Client: The target is competence/damage-inducible protein CinA, from Actinomycetes.

Target sequence: MGRMRTEGVAALVGELAARGLSIATAESLTGGALVARLVDIPGASRVVRGGVCTYATDTKASVLSVSRERLELVGPVDEEVAKQMASGARALFGADIALSTTGVAGPGSADGHEAGTVHVACAAPGGALHRLVRIPGDRCAVRAGAVDAALALLREALDGGLL

Starting minibinder sequence: EELTEEEIEELEDELFELAMEYAEELAEEAGNKGKTIKEIDVFFNEDGDVAVMVYLRDKDNPSSSEEVIIYKETLEEAIERLLEFLAR

Structure prediction before any mutation:
């Protein structure tokens, strides 16, 4: 069992700036909290292109070009939907990287999934990353955990060869 | 709320060492469900709660990737909740 150390958001924004990389977000359950965490960092305007909250399922298709057939087949809580949301935001904002979040914040289940089920994805020129996340807890914990998971995935993209 | 970044990192290192005292129990519970805990992260969130993030893979599918995140006031509470989650 190895150790992974979470870095603060300031370090992530600083690295994006140092490498001349831009970022955008496609959020659902997190409601804007992901882009807000990035924007909280002084100097974020150098790297953050923007974000969109496609909260209703159909807006994932209309705003981000997520496959309507996929959404009809499996709903919004899905690995491929998360990847397409990130890809869509990358294109929409002209960013080098995009992060996406979609899942069930609770209380209770939705879209065939229990509360705390979240998909996060990262789209970059070299490919995409995805992670299925389980966050036991209330709505606040689930939304906060989705943000933390998306930021951890950004660290993986920066360290891996996708950029 | 007067701690420096260095002091917070030292506390997080202590939390990690304490979490590793549970490593065999965590591995056993995950293993009973056919999963391996590959990595663990322990840190304080913005509210001062302890966050535990574990990265799981299915033993039969090395390309699988799943993450569990738990927030509690203390590490012991977070580990207890994580063990309950893994046992289900």
């Amino acid at each position: 069992m190895g150790r992974m150390r979470t870095e603060g958001v300031a370090a992530l924004v600083g690295e994006l700036a140092a490498r001349g990389l831009s970022i955008a977000t496609a959020e659902s359950l997190t409601g804007g909290a992901l882009v807000a965490r990035l924007v909280d960092i002084p100097g974020a305007s150098r790297v953050v292109r923007g974000g969109v909250c496609t909260y209703a399922t159909d807006t994932k298709a209309s705003v981000l070009s997520v496959s309507r057939e996929r959404l009809e087949l499996v709903g919004p809580v899905d690995e491929e939907v998360a990847k397409q949301m990130a890809s869509g935001a990358r294109a929409l904002f002209g960013a080098d990287i995009a992060l996406s979040t979609t899942g069930v914040a609770g209380p209770g289940s939705a879209d065939g999934h229990e509360a705390g089920t979240v998909h996060v994805a990262c789209a970059a020129p070299g490919g995409a990353l995805h992670r299925l996340v389980r966050i036991p807890g209330d709505r606040c914990a689930v939304r906060a955990g989705a943000v933390d998971a998306a930021l951890a995935l950004l660290r993986e993209a920066l360290d891996g060869g996708l950029l | 709320e007067e701690l420096t970044e260095e002091e917070i990192e030292e506390l997080e290192d202590e939390l990690f060492e304490l979490a590793m005292e549970y490593a065999e129990e965590l591995a056993e519970e995950a293993g009973n469900k056919g999963k391996t805990i590959k990595e663990i992260d322990v840190f304080f969130n913005e509210d001062g709660d302890v966050a535990v993030m574990v990265y799981l893979r299915d033993k039969d599918n090395p390309s699988s990737s799943e993450e569990v995140i738990i927030y509690k006031e203390t590490l012991e509470e977070a580990i207890e909740r994580l063990l309950e989650f893994l046992a289900r």

Consultant: All the structures and binding outcomes we discuss are computed predictions rather than measurements.

Client: What happens with Glu12 to Pro, in the binder's first helix?

Consultant: It is predicted to bind far worse. Glu12 only grazes the target's Arg3, yet with proline the binder has no reliable placement. Proline lacks the backbone NH that a helix needs, so the likely cause is a distorted helix. The starting design remains the parent.

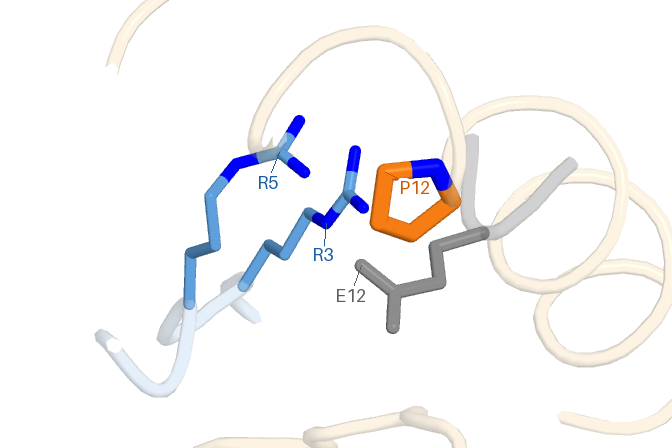
Glu12 to Pro is overlaid on the parent's pose, with the old side chain gray, the new one orange, and target Arg3 and Arg5 blue. Throughout, dashed lines are the polar contacts of just the one model drawn; only those that persist from model to model count as bonds in the text.

Client: And Phe16 to Tyr, in the same helix?

Consultant: Predicted binding is about the same. Either ring rests against target Arg3, and the added hydroxyl finds no partner, while binder Ala23 loses contact with target Met1. The parent keeps phenylalanine.

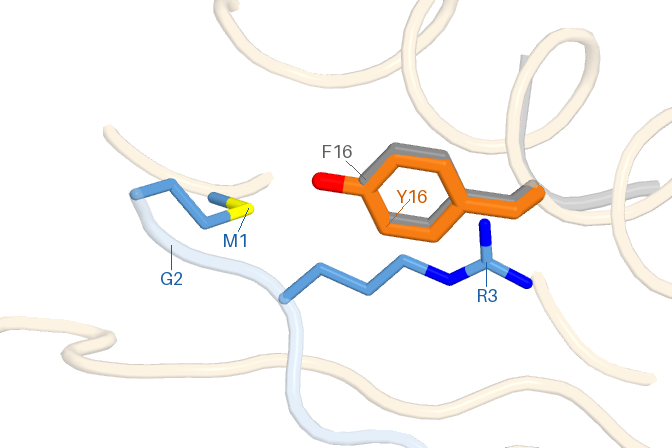
Phe16 to Tyr is shown with target Met1, Gly2 and Arg3.

Client: What about Glu46 to Lys, in a binder loop?

Consultant: The calculation neither favors nor disfavors it. Glutamate forms a salt bridge with target Arg37, which lysine hardly reaches. New contacts elsewhere, including a salt bridge from binder Glu67 to target Arg131, may compensate. The mutation is not kept.

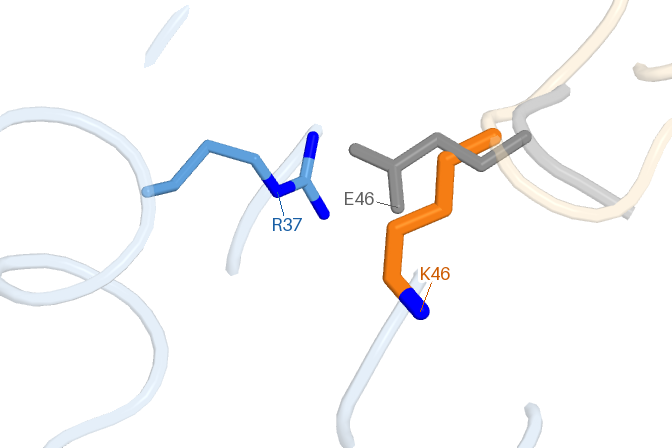
Glu46 to Lys is shown beside target Arg37.

Client: How does the binder fare with Tyr55 to Ile, Tyr71 to Ala and Arg88 to Lys together?

Consultant: It is predicted to bind worse, and it sits differently. In the second strand, Ile55 retains tyrosine's contact with target Arg131 but loses target Met4. In the third, Ala71 gives up tyrosine's hydrogen bonds to target Asp148 and the Gly145 backbone. At the binder's end, Lys88 loses the salt bridge to target Glu114. Any of these losses could contribute, and the parent stands.

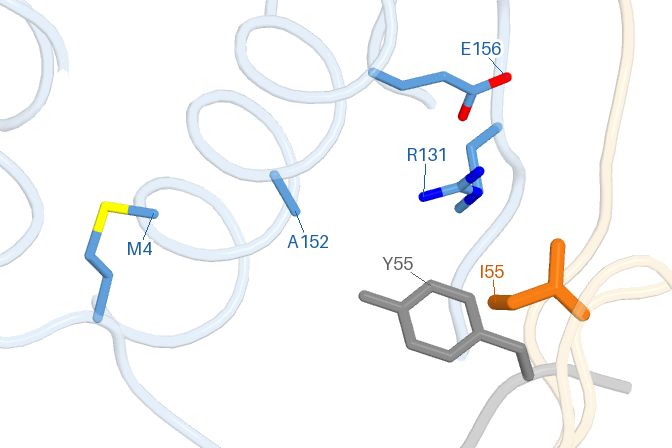
Tyr55 to Ile is shown with target Met4, Arg131, Ala152 and Glu156.

Client: What comes of Ala23 to Met, Glu67 to Trp and Val68 to Asp?

Consultant: The set is strongly disfavored by the calculation and is dropped. In the parent, Ala23 touches target Met1, Glu67 pairs its backbone with target Leu132 and Arg134, and Val68 skims target Arg134 and Pro136. The variant gives no dependable complex. Aspartate generally suits strands poorly and might upset that pairing, but this round cannot separate the mutations.

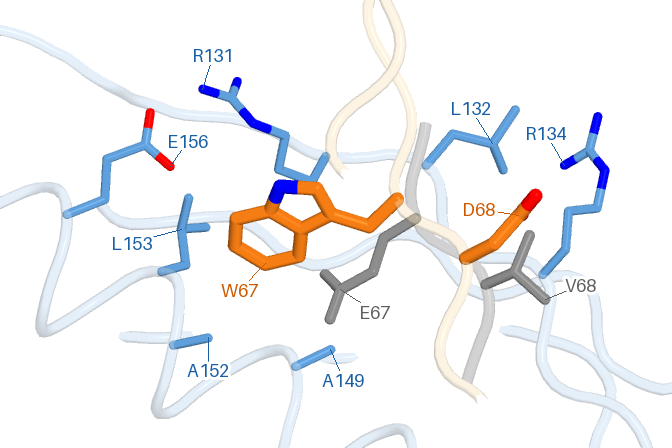
Glu67 to Trp and Val68 to Asp are shown with target residues including Arg131, Leu132, Arg134 and Leu153.

Client: And Asp41 to Val, in the binder's first strand?

Consultant: It is predicted to bind about as well as the parent. Aspartate lies along target Met4, Arg5 and Thr6, hydrogen bonding to Thr6, whereas valine makes no lasting contact. The binder shifts: its Asp13 loses salt bridges to target Arg3 and Arg5, while its Glu5 gains one to that same Arg5. The rearrangement may offset the losses. Asp41 stays.

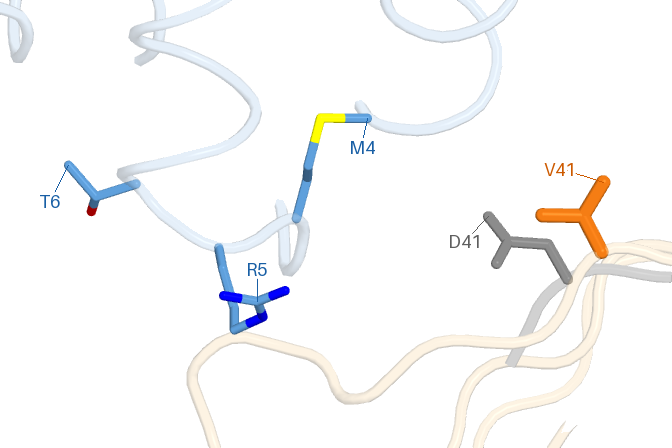
Asp41 to Val is shown with target Met4, Arg5 and Thr6.

Client: Next door, what does Ile40 to Glu do?

Consultant: It is predicted to weaken binding greatly. Isoleucine nestles against target Met1 while its backbone hydrogen bonds to target Gly2 and Met4. With glutamate, the binder's position becomes uncertain. A charge probably fits badly in this nonpolar spot and unsettles the backbone pairing, so the parent keeps Ile40.

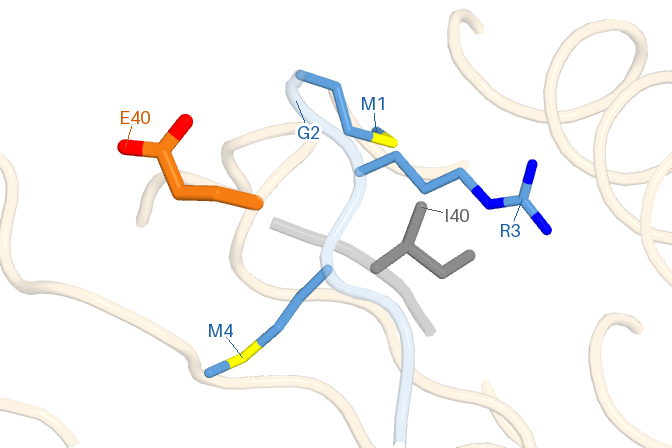
Ile40 to Glu is overlaid on the parent's pose, with target Met1, Gly2, Arg3 and Met4.

Client: What about Arg88 to Lys alone?

Consultant: Predicted binding hardly changes, although the salt bridge to target Glu114 disappears. That bridge seems dispensable, which points toward binder positions 55 and 71 for the earlier combined loss. Arg88 stays.

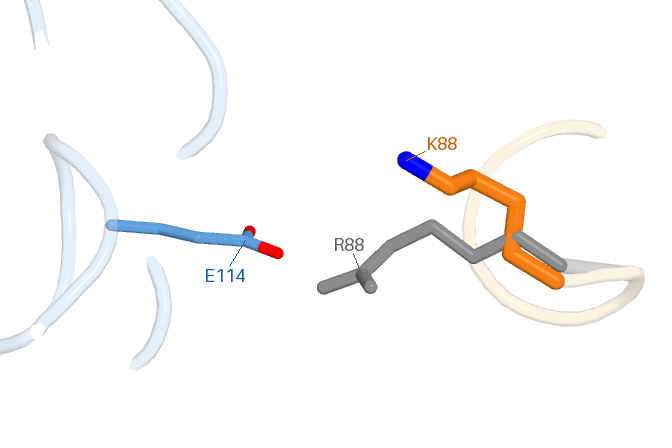
Arg88 to Lys is shown with target Glu114.

Client: And Ala23 to Ser, in the first helix?

Consultant: The calculation has no real preference. Both small side chains touch target Met1, so a hydroxyl appears tolerated without adding anything. The parent is unchanged.

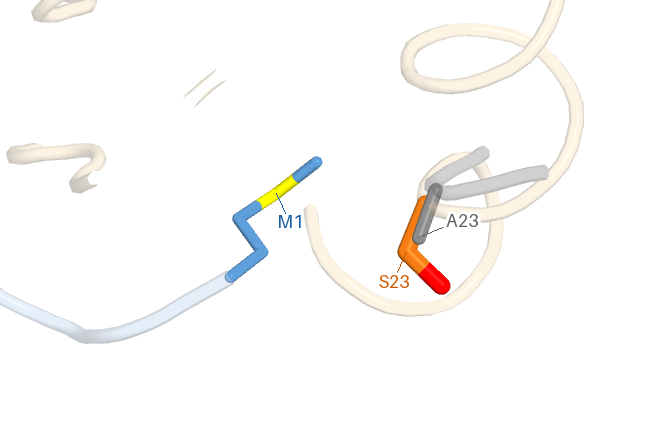
Ala23 to Ser is shown beside target Met1.

Client: How about Glu9 to Gln, Glu46 to Trp and Val68 to Gly?

Consultant: That variant is predicted to bind far worse and is set aside. In the parent, Glu9 only brushes target Arg5, Glu46 bridges to target Arg37, and Val68 has little target contact. No trustworthy arrangement emerges for the variant. Since losing the Arg37 bridge is tolerated with lysine, one suspect is flexible glycine loosening the binder's third strand, though that is not isolated.

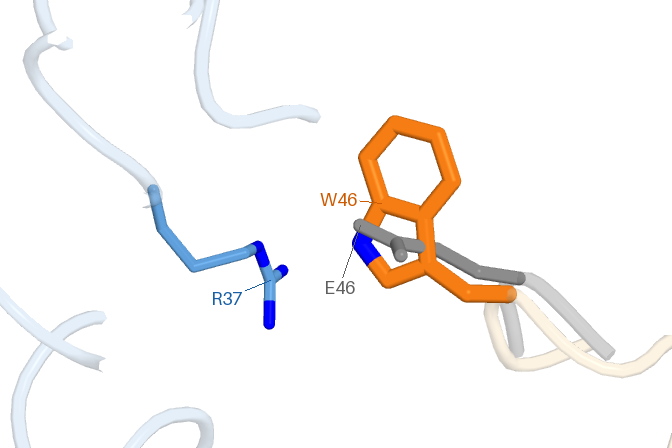
Glu46 to Trp is overlaid on the parent's pose beside target Arg37.

Client: What follows from Glu9 to Tyr, Arg81 to Tyr and Phe85 to Ile?

Consultant: Together they are predicted to weaken binding. Tyr9 makes fuller contact with target Arg5, and in the second helix Tyr81 meets target Pro136 as arginine does. Ile85 also touches that proline but lacks phenylalanine's contact with target Arg134, and binder Arg88 loses its salt bridge. The missing ring at 85 may matter, but the blame cannot be assigned. None is kept.

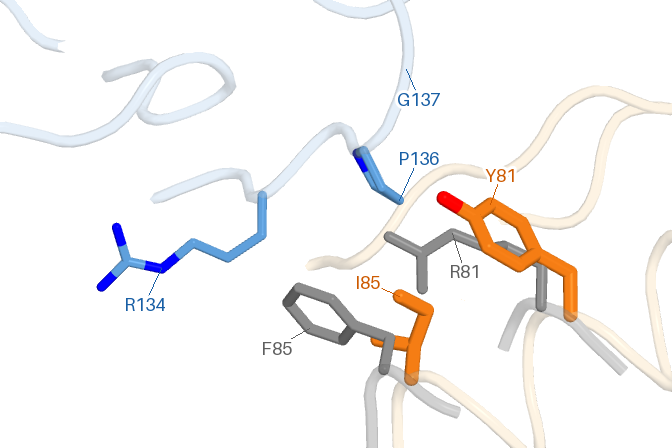
Phe85 to Ile and Arg81 to Tyr are shown with target Arg134, Pro136 and Gly137.

Client: And Ala23 to Thr, Glu39 to Asn and Tyr71 to Trp?

Consultant: They are heavily disfavored by the calculation, so the parent stands. The original residues meet the target at Met1, at Gly2 and Met4, and at Gly145 and Asp148, respectively. The variant cannot be placed with confidence. Tryptophan may be too bulky against the target helix, but there are no new contacts to confirm it.

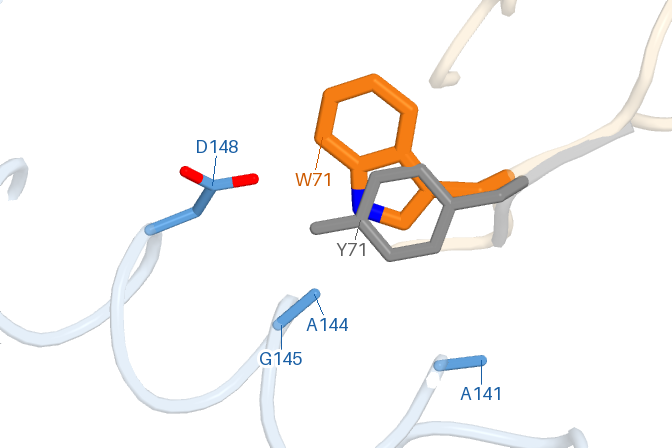
Tyr71 to Trp is overlaid on the parent's pose, with target Ala141, Ala144, Gly145 and Asp148.

Client: What does Glu67 to Arg do in the third strand?

Consultant: It is predicted to bind worse. Glutamate lies against target Arg131 and Val133. Arginine preserves the backbone pairing, reaches target Met4 and forms a salt bridge with target Glu156, but it leaves Val133 and brings a positive charge close to Arg131. Repulsion and lost packing plausibly outweigh the new bridge, and the mutation is dropped.

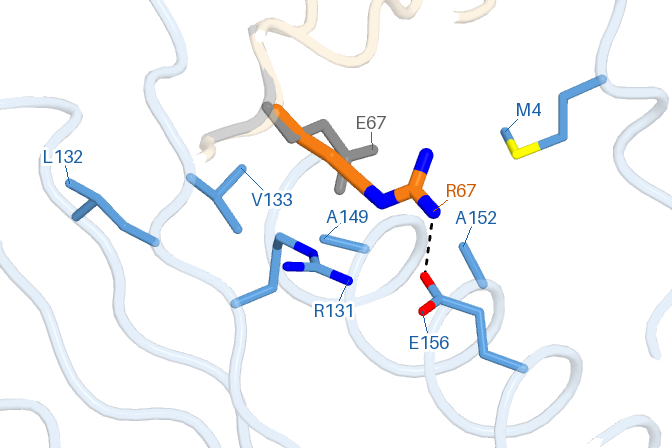
Glu67 to Arg is shown with target residues including Met4, Arg131, Val133 and Glu156.

Client: And Tyr71 to Val by itself?

Consultant: This is predicted to weaken binding sharply, leaving no credible pose. Tyrosine covers target Gly145 and hydrogen bonds to its backbone and to target Asp148. Glycine leaves room on a helix surface for a flat ring, and short, branched valine probably cannot fill it. Why the earlier alanine combination suffers less is unclear from the contacts. The parent is retained.

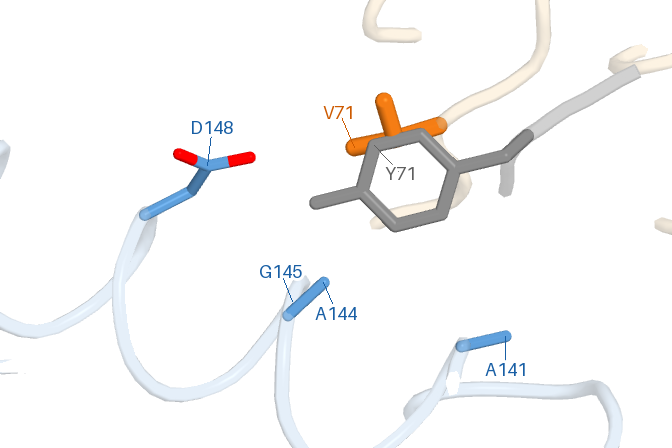
Tyr71 to Val is shown with target Ala141, Ala144, Gly145 and Asp148.

Client: What about Glu39 to Gln, Asp41 to Tyr and Tyr71 to Phe?

Consultant: The combination is predicted to bind far worse and is not carried forward. Binder Glu39 and Asp41 normally line the target stretch from Gly2 to Thr6, while Tyr71 hydrogen bonds to the target helix. With both areas altered, no convincing complex forms, and the responsible mutation is unknown.

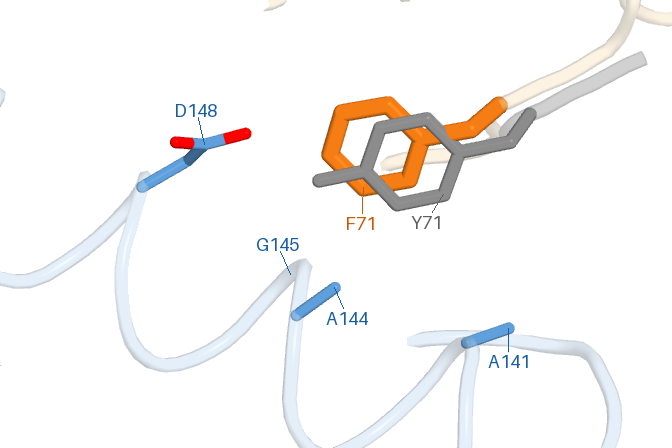
Tyr71 to Phe is shown near target Ala141, Ala144, Gly145 and Asp148.

Client: How does Glu67 to Trp do alone?

Consultant: It is predicted to strengthen binding. Tryptophan keeps glutamate's backbone pairing and its contacts with target Arg131 and Val133, and extends to Ala149, Ala152, Leu153 and Glu156 on the target helix. Its broad, uncharged ring probably buries this largely nonpolar patch better than glutamate or arginine can. Elsewhere, binder Phe43 reaches target Asp148, and binder Met53 replaces Tyr55 against target Met4.

This variant becomes the parent. It also suggests that the earlier loss involving Trp67 comes from Ala23 to Met, Val68 to Asp or the combination.

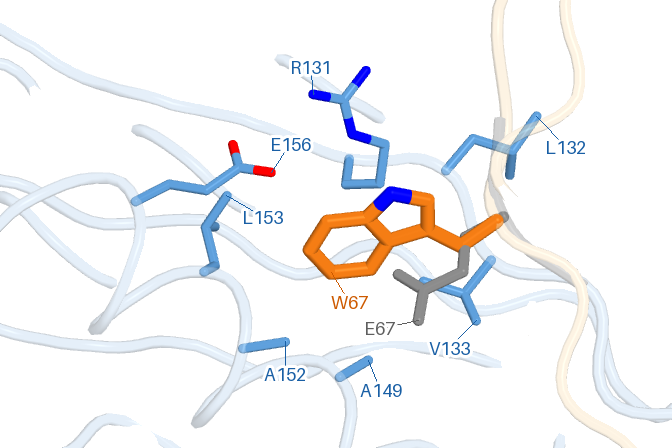
Glu67 to Trp is shown with target Arg131, Leu132, Val133, Ala149, Ala152, Leu153 and Glu156.

Client: On that parent, what happens with Phe43 to Tyr, Tyr55 to Glu and Tyr71 to Phe?

Consultant: The set is favored by the calculation. In the first strand, Tyr43 keeps the ring's contacts with target Thr6 and Asp148 and adds a hydrogen bond to that aspartate. Glu55 trades packing against target Arg131 for a salt bridge. Phe71 loses tyrosine's hydrogen bonds but stays against target Ala141 and Gly145 and adds Ala144. Binder Ala23 slips away from target Met1.

Tyr43 may take over as the partner of target Asp148, leaving Phe71 to cover nonpolar surface, though no single mutation can be credited. All three are carried forward.

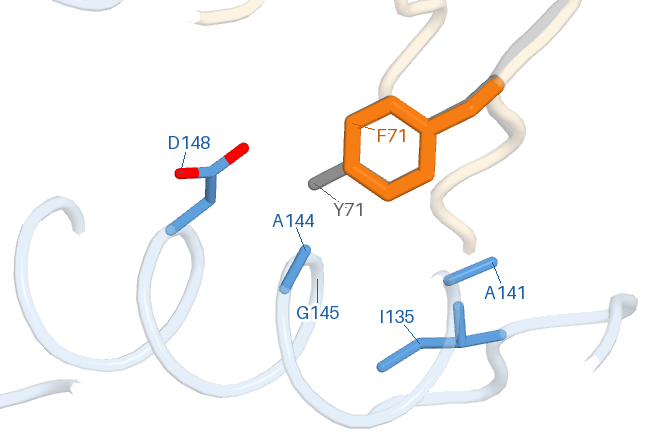
Tyr71 to Phe is shown with target Ile135, Ala141, Ala144, Gly145 and Asp148.

Client: Which design comes out best overall?

Consultant: The one carrying Phe43 to Tyr, Tyr55 to Glu, Glu67 to Trp and Tyr71 to Phe. It is predicted to bind far better than the start, with a confidently modelled interface.

Final sequence: EELTEEEIEELEDELFELAMEYAEELAEEAGNKGKTIKEIDVYFNEDGDVAVMVELRDKDNPSSSEWVIIFKETLEEAIERLLEFLAR

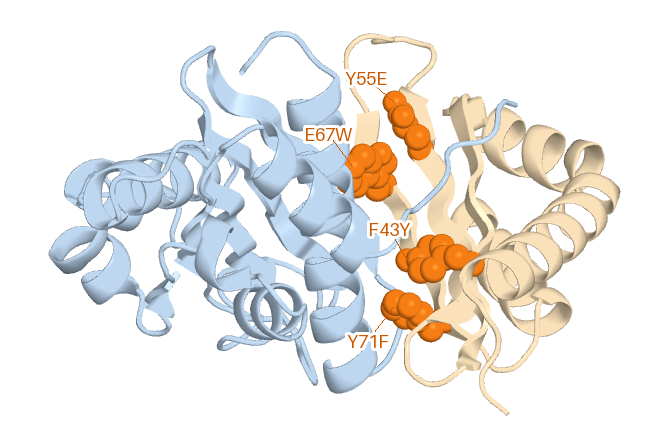
The final complex shows the target in pale blue and the binder in pale orange, with side chains that differ from the start as orange spheres.

Client: So what does this target want from a binder?

Consultant: The predictions favor backbone pairing on two fronts: binder Lys38 and Ile40 with target Gly2 and Met4, and binder positions 67 and 69 with target Leu132 and Arg134. On that frame, they favor a nonpolar side chain at 40 against target Met1, a large aromatic at 67 between the target's strand and helix, and a ring of phenylalanine or tyrosine size at 71 over target Gly145. Tryptophan at 67 is the only gain shown in isolation. A hydrogen bond donor at 43 for target Asp148 and an acid at 55 for target Arg131 are favored as a package with Phe71.

The salt bridges from binder positions 46 and 88 appear less important. The calculation disfavors proline at 12, an acid at 40, arginine at 67 and valine at 71. Less certainly, because the evidence comes from combined mutations, it favors keeping Phe85 and avoiding aspartate or glycine in place of the strand-forming Val68.